Antibody Fv variants against a cupin domain protein

The binder, an antibody Fv, covered a patch of strands and loops on a cupin domain protein from Alphaproteobacteria. This surface was rich in proline, glycine and aliphatic side chains, with a phenylalanine and several charged residues among them. All structures and binding effects described here were computed rather than measured, so however reasonable they look, they remain predictions.

Target sequence: MKKLLTAVCAAALLSSPVLADAHKDDHIVFLGEVAWQDVIPGVQLALGWGGPAAGDDIWLLRMAPGVGIPSHAHTNDYWGLTIQGTWVHVHEDGSETATTAGDYAFVEGGVFHADRCDGEVVCIGLLDFDGERDAIFPE

Starting design: VH: QVQLVQSGAEVKKPGASVKVSCKAFGYTFTRHIIHWVRQAPGQGLEWVGWIVPYYGTTNYAQKFQGRVTMTRDTSISTAYMELSRLRSDDTAVYYCARHNHKIWAFDIWGQGTMVTVSS VL: DIQMTQSPSSVSASVGDRVTIACRASESIYNFLNWYQQRPGKAPQLLIYAASSLQSGVPSRFSGSGSGTDFTLTINSLQPEDFATYYCQQGFGMTATFGGGTKLEIK

Predicted structure:
């Protein structure tokens, strides 16, 4: 009985749906639990917050070292936070800006850009969109 | 300088397996995707699958699902493709190709490995 | 699944001719269309990426155009070394699919 009660209390503190429901205004994302979806070879996205009803989308991006995303644009602006690795933003004019953990970037909607993961570690970033996320490719 | 060098030709009987190697030279192996493409005699190119060398993760064409395994050894910059339960219609040249992330195309190809399946 | 249809399957032409090869995707692949040349007994070689961009070292007589579903490779003023098989390839998303190929033969 004491061991069962201790296990229930520990589970309730860490992952219990009842305790999570008591904090409905909170939304906590643990990187070890996100649902990564492959979108192109070596690149994954996971939805952190949002969707059709929210009006804002927060996405997580993961890129293997040396991998990138070819030229694309988004309808909406986003602010990108680099969590890990060297996330290189390739601007429309071909110039590059490297960001590392803690660096913050603004990416304008409607402007074509590319992304690359430099260095030796997986790149992880958070993308905070001002609206729904999409991808627009050059024609 | 940049090249992919594949293992030599193989002759196999139906029901056997074959493992083809692809060694990378002149670039950082883990920074590029490797694709495998085959070509039967007198036929076109057929995509088999890819491997992400950094993760070891793979994606296979549906036709090969359950019969193909792609692996790599990053310590020797080498990718492998193993095809099991061989049939005569698996007779083909097997190519490895590097996916260049900047141009999103296969910019470097191995020389090809002929695999012949005959009784 | 994205299917790639390439036409014609073969072309007979003379040195100095202009040749056009068509490639159609079953759904939009935007500009994610590549062209490869394969000479007999050799591995394929990249000619054109992103529908219209020439790979380094490729002669300017090669050109690509199109976007979405319809794409064209054009070879102006054919040279003897251009007699080969040409493949289009879609690189959109998680898979790759090749067209059936176009064999370009000397007349």
């Amino acid at each position: 009985m004491k061991k069962l009660l201790t296990a229930v209390c520990a589970a309730a503190l860490l992952s219990s749906p009842v305790l999570a429901d008591a904090h409905k205004d909170d939304h906590i994302v643990f990187l070890g639990e996100v649902a990564w979806q492959d979108v192109i070879p070596g690149v994954q996205l996971a939805l952190g917050w949002g969707g059709p009803a929210a009006g804002d989308d927060i996405w997580l991006l993961r890129m293997a070292p040396g991998v990138g995303i070819p030229s694309h644009a988004h309808t909406n602006d986003y602010w990108g936070l680099t969590i890990q690795g060297t996330w290189v933003h390739v601007h429309e004019d071909g110039s590059e800006t490297a960001t590392t953990a803690g660096d913050y970037a603004f990416v304008e909607g409607g402007v074509f850009h590319a992304d690359r993961c430099d260095g030796e570690v997986v790149c992880i970033g958070l993308l905070d969109f001002d609206g729904e996320r999409d991808a627009i490719f050059p024609e | 300088q940049v090249q992919l060098v594949q293992s030599g030709a193989e002759v196999k009987k139906p029901g056997a397996s074959v493992k083809v190697s692809c060694k990378a030279f002149g670039y950082t192996f883990t920074r590029h995707i490797i694709h495998w493409v085959r070509q039967a005699p007198g036929q076109g190119l057929e995509w088999v699958g890819w491997i992400v060398p950094y993760y070891g993760t793979t994606n296979y064409a549906q036709k090969f699902q359950g019969r193909v395994t792609m692996t790599r050894d990053t310590s020797i910059s080498t990718a492998y493709m193993e095809l099991s339960r061989l049939r005569s219609d698996d007779t083909a040249v097997y190519y490895c190709a590097r996916h260049n992330h900047k141009i999103w195309a296969f910019d470097i190809w191995g020389q090809g490995t002929m695999v012949t399946v005959s009784s | 699944d994205i299917q790639m249809t390439q036409s014609p399957s073969s072309v007979s032409a003379s040195v100095g001719d202009r040749v056009t090869i068509a490639c159609r995707a079953s759904e939009s692949i935007y500009n994610f269309l590549n062209w490869y040349q394969q000479r007999p007994g050799k591995a394929p070689q990249l000619l054109i990426y992103a529908a219209s961009s020439l790979q380094s070292g490729v002669p300017s007589r090669f050109s690509g155009s199109g976007s979405g579903t319809d794409f064209t490779l054009t070879i102006n003023s054919l040279q003897p070394e251009d007699f080969a098989t040409y493949y289009c390839q879609q690189g959109f998303g998680m898979t790759a699919t090749f067209g059936g190929g176009t064999k370009l033969e000397i007349k």

Residues are numbered sequentially along each chain, not by an antibody scheme. Each trial was compared with the parent, meaning the best design up to that point.

Trial 1. Heavy-chain W104V, in CDR-H3, was strongly disfavored by the calculation. The tryptophan had rested against target I40 and P70, and the valine variant could not be placed reliably on the target. Valine was probably too small to span these two nonpolar residues. The parent was kept.

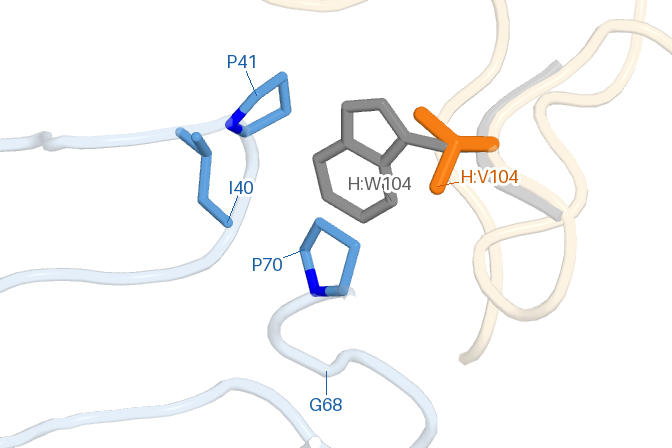
Heavy-chain W104V overlaid on the parent's pose near target I40 and P70, with the old side chain gray, the new one orange and target residues blue. The close-ups each come from a single predicted structure, whose polar contacts are dashed; the text goes by what most predictions agree on, which may be fewer bonds.

Trial 2. Heavy-chain Y55H, in CDR-H2, had a negative predicted effect and was dropped. The tyrosine had touched target A64 and V122. Histidine may have given up that packing without offering anything in return, although the variant's binding geometry was too uncertain to tell.

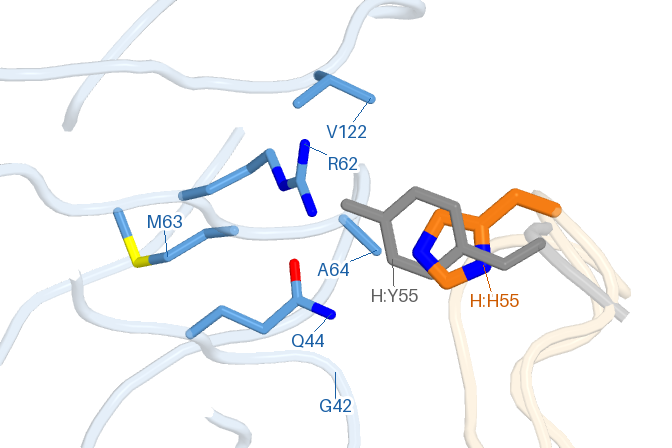
Heavy-chain Y55H with target R62, A64 and V122.

Trial 3. Light-chain M94L, in CDR-L3, was expected to enhance affinity, and the variant became the parent. Both side chains lay against target D38, V39 and I40, so the contacts alone did not explain the gain. Leucine, being less flexible, may have filled the same space at a lower cost in conformational freedom.

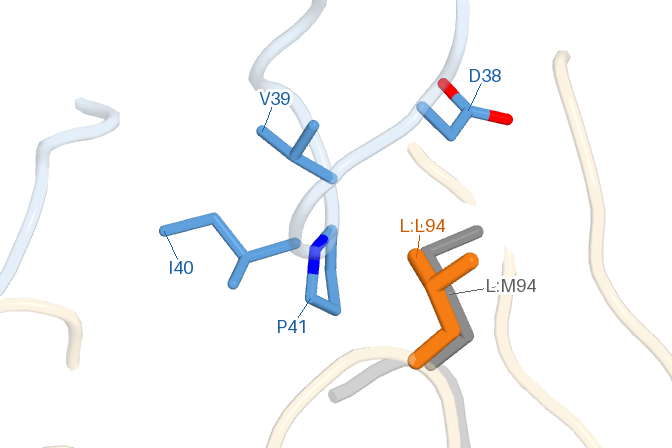
Light-chain M94L with target D38, V39 and I40.

Trial 4. Heavy-chain Y55K was far inferior by the score. In the parent, the tyrosine packed against target A64 and V122 and hydrogen-bonded to the A64 backbone, whereas the variant gave no dependable model of the complex. Lysine would have brought a positive charge near target R62, making repulsion a plausible cause. The tyrosine stayed.

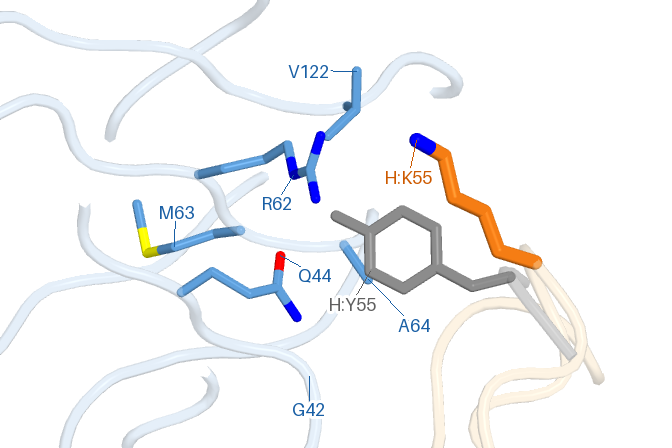
Heavy-chain Y55K with target Q44, R62 and A64.

Trial 5. Light-chain N31D in CDR-L1 and G93D in CDR-L3 together had a strongly negative predicted effect, and neither was kept. The asparagine had contacted target P138, while the glycine had only grazed target V39, I40 and P41. The variant's position on the target was unresolved. Added negative charge near target D38 and E139, or crowding where the glycine had been, could have been responsible, but the two mutations were not tested separately.

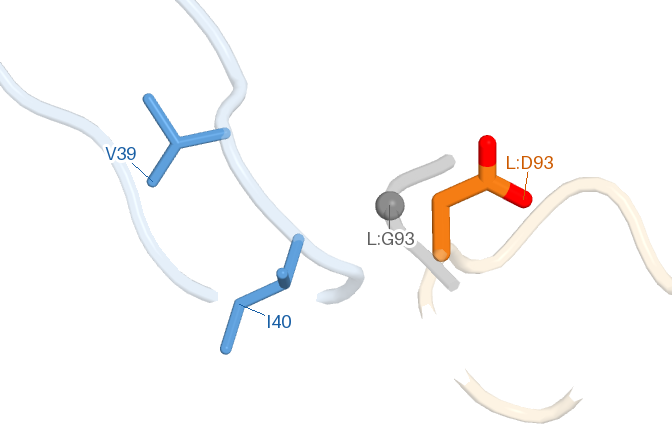
Light-chain G93D overlaid on the parent's pose, with target V39 and I40.

Trial 6. Light-chain F32Y, in CDR-L1, was about neutral in the calculation, so the parent stood. The ring still lay against target P70 and F137, and the tyrosine added a hydrogen bond to the backbone of target S71. Elsewhere, heavy-chain Y55 lost contact with target V122. That loss, or the cost of stripping water from the hydroxyl, may have offset the new bond.

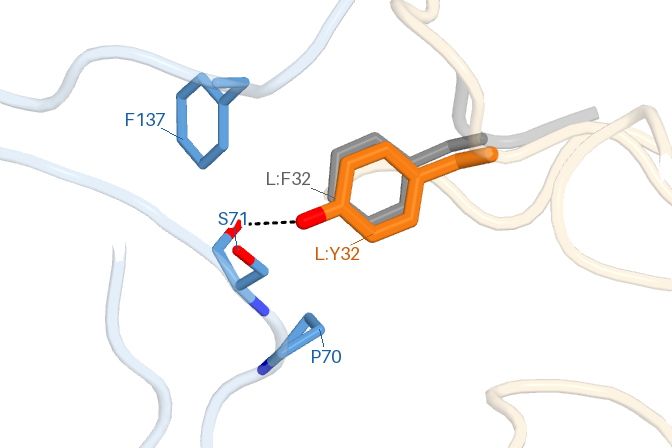
Light-chain F32Y with target P70, S71 and F137.

Trial 7. Heavy-chain T57N, in CDR-H2, was favored by the calculation and carried forward. Threonine had made no consistent contact, whereas asparagine formed a hydrogen bond to target D38. Pairing an amide with this carboxylate was the likeliest source of the gain, though other contacts also shifted. Heavy-chain V52 reached target P41, and heavy-chain Y55 left target V122. Heavy-chain H101 moved its hydrogen bond from the backbone of target G66 to that of G68 and lost contact with target R116.

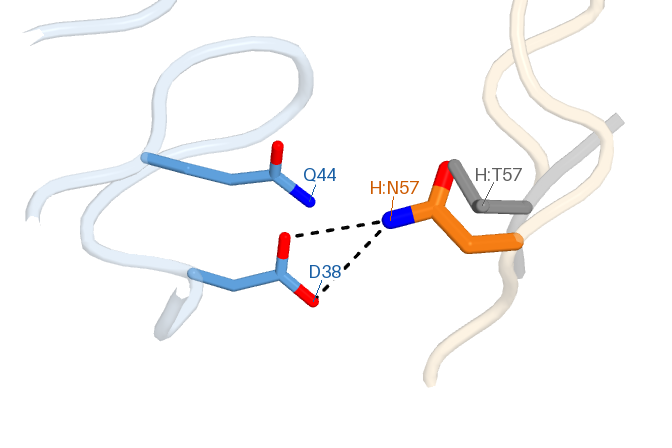
Heavy-chain T57N with target D38 and Q44.

Trial 8. Heavy-chain Y54L and Y55F, both in CDR-H2, were expected to reduce affinity sharply and were discarded. Heavy-chain Y54 had covered target A64, P65 and V122, while its neighbor had touched A64 and hydrogen-bonded to its backbone. No trustworthy arrangement emerged for the variant. The pair removed a ring at one position and a hydroxyl at both, and any of these losses could have mattered.

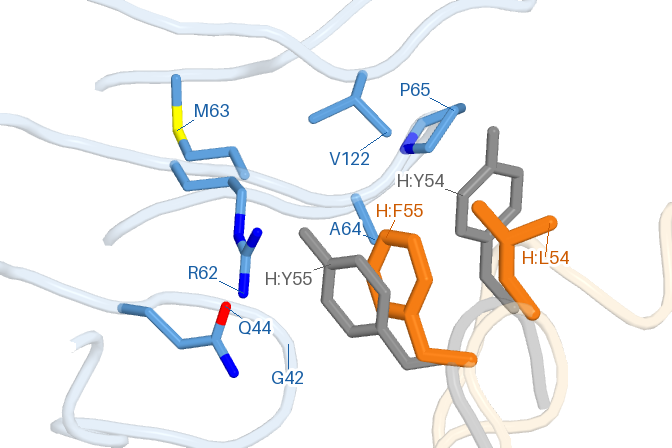
Heavy-chain Y54L and Y55F overlaid on the parent's pose, with target A64, P65 and V122.

Trial 9. For heavy-chain W50R with Y54F, also in CDR-H2, the predicted effect was strongly negative. The tryptophan had lain against target P41 and the tyrosine against target A64, P65 and V122, but the variant could not be positioned with confidence. Aromatic faces pack well on proline, so a charged arginine there seemed the more disruptive change, although neither mutation was isolated. The parent was unchanged.

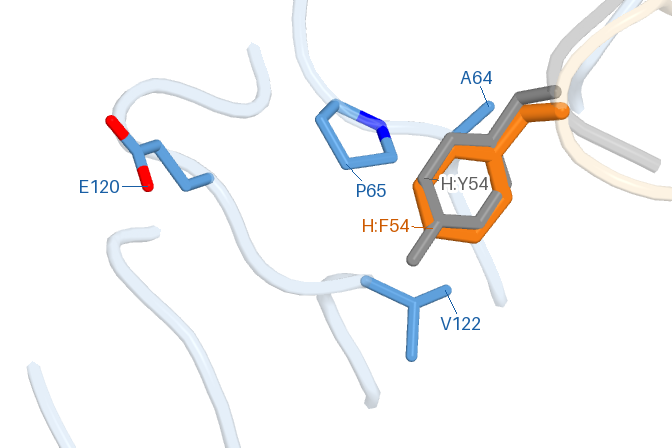
Heavy-chain Y54F with target A64, P65 and V122.

Trial 10. Heavy-chain R31Y, in CDR-H1, combined with light-chain F32Y was inferior by the score and was not adopted. Like the arginine, heavy-chain Y31 touched target P65 and G66 and hydrogen-bonded to the G119 backbone. Light-chain Y32 repeated its contacts from trial 6. Its neutral result there, on an earlier parent, pointed to heavy-chain R31Y as the cause, for reasons the contacts did not reveal.

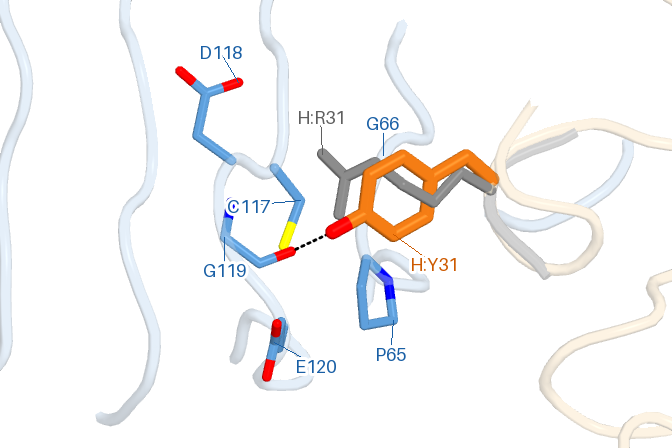
Heavy-chain R31Y with target P65, G66 and G119.

Trial 11. Heavy-chain Y55W with light-chain N31R had a positive predicted effect, and both entered the parent. The tryptophan gave up the hydrogen bond to target A64 but spread across target G42, Q44, R62, M63 and A64. The arginine lay against target P138 and E139, where asparagine had only brushed P138. Light-chain Y30 also reached target E139, while heavy-chain V52 lost target P41. Broader packing and a positive charge beside a glutamate could each have contributed.

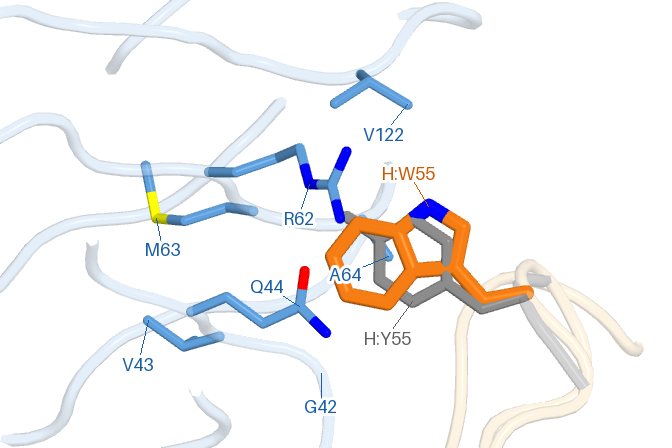
Heavy-chain Y55W with target G42, Q44, R62, M63 and A64.

Trial 12. Heavy-chain I33V in CDR-H1 and W55D in CDR-H2 gave a design superior by the score, which became the parent. Valine preserved the isoleucine's contact with target P41. Aspartate exchanged the tryptophan's broad packing for a salt bridge with target R62, and heavy-chain H101 lost its hydrogen bond to target G68. A benefit from charge pairing would fit the lysine result in trial 4, but the valine's share remained unknown.

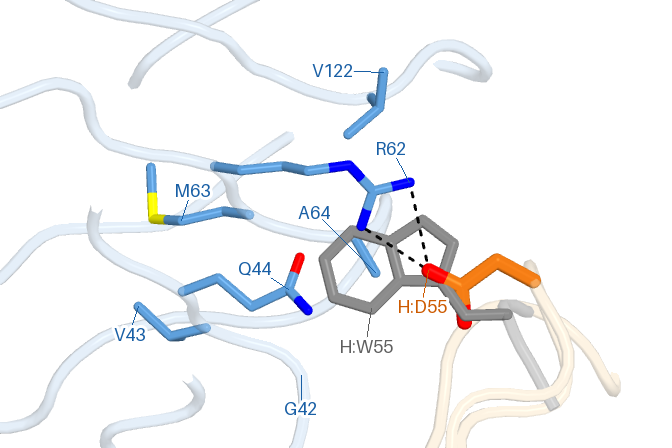
Heavy-chain W55D with target Q44, R62 and A64.

Trial 13. Light-chain Y30F in CDR-L1 and L94D in CDR-L3 were jointly disfavored by the calculation and set aside. Phenylalanine kept the contact with target F137 but lost E139. Aspartate only skimmed target D38 through P41, where leucine had packed against D38, V39 and I40. Either loss could have outweighed the packing and backbone hydrogen bond that heavy-chain H101 regained at target G66, and a carboxylate near target D38 may have added repulsion.

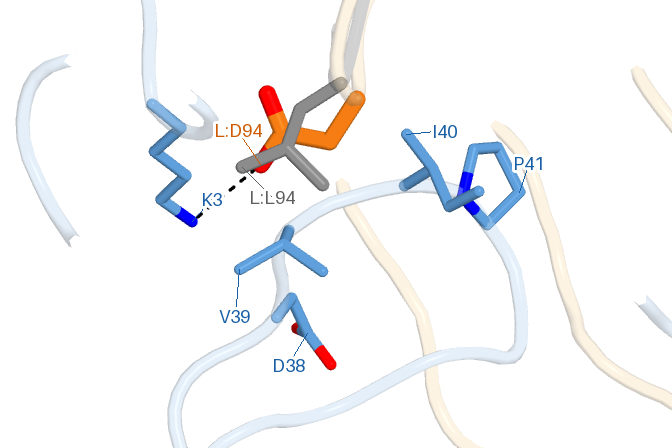
Light-chain L94D with target D38, V39, I40 and P41.

Trial 14. Light-chain L94W was expected to reduce affinity greatly, so leucine was retained. The tryptophan touched target D38 and I40 but no longer V39, which suggested that its bulky ring fitted this strand poorly. A new salt bridge between heavy-chain R31 and target D118 did not rescue the variant.

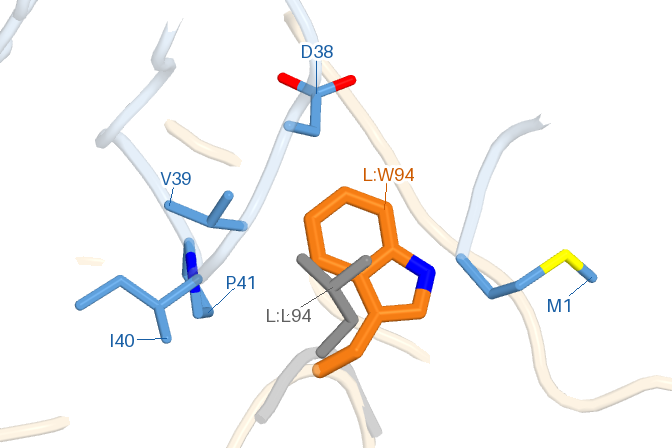
Light-chain L94W with target D38, V39 and I40.

The best design overall came from trial 12. It differed from the start by heavy-chain I33V, Y55D and T57N and light-chain N31R and M94L. It was far superior to the start by the score, and its interface was predicted with confidence.

Final design: VH: QVQLVQSGAEVKKPGASVKVSCKAFGYTFTRHVIHWVRQAPGQGLEWVGWIVPYDGNTNYAQKFQGRVTMTRDTSISTAYMELSRLRSDDTAVYYCARHNHKIWAFDIWGQGTMVTVSS VL: DIQMTQSPSSVSASVGDRVTIACRASESIYRFLNWYQQRPGKAPQLLIYAASSLQSGVPSRFSGSGSGTDFTLTINSLQPEDFATYYCQQGFGLTATFGGGTKLEIK

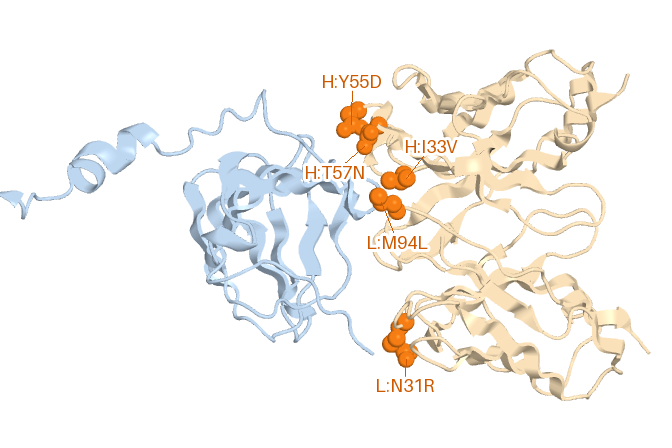
The whole final complex, with the target pale blue, the binder pale orange and side chains that differ from the start as orange spheres.

Against this target, the predictions favored aromatic side chains over the prolines and their nonpolar neighbors: heavy-chain W104 on target I40 and P70, heavy-chain W50 on target P41, heavy-chain Y54 on target P65 and V122, and light-chain Y30, F32 and F92 around target F137. Of these, the need for a large side chain was tested in isolation only at heavy-chain 104. They also favored a medium aliphatic residue at light-chain 94 and a hydrogen-bonding amide at heavy-chain 57, facing target D38. Paired mutations suggested an acid at heavy-chain 55 opposite target R62 and a base at light-chain 31 beside target E139, with valine sufficient at heavy-chain 33. The predictions argued against shrinking heavy-chain 104, placing lysine or histidine at heavy-chain 55, and putting a bulky ring at light-chain 94. Less directly, they disfavored tyrosine at heavy-chain 31, arginine at heavy-chain 50, and aspartate at light-chain 31, 93 or 94.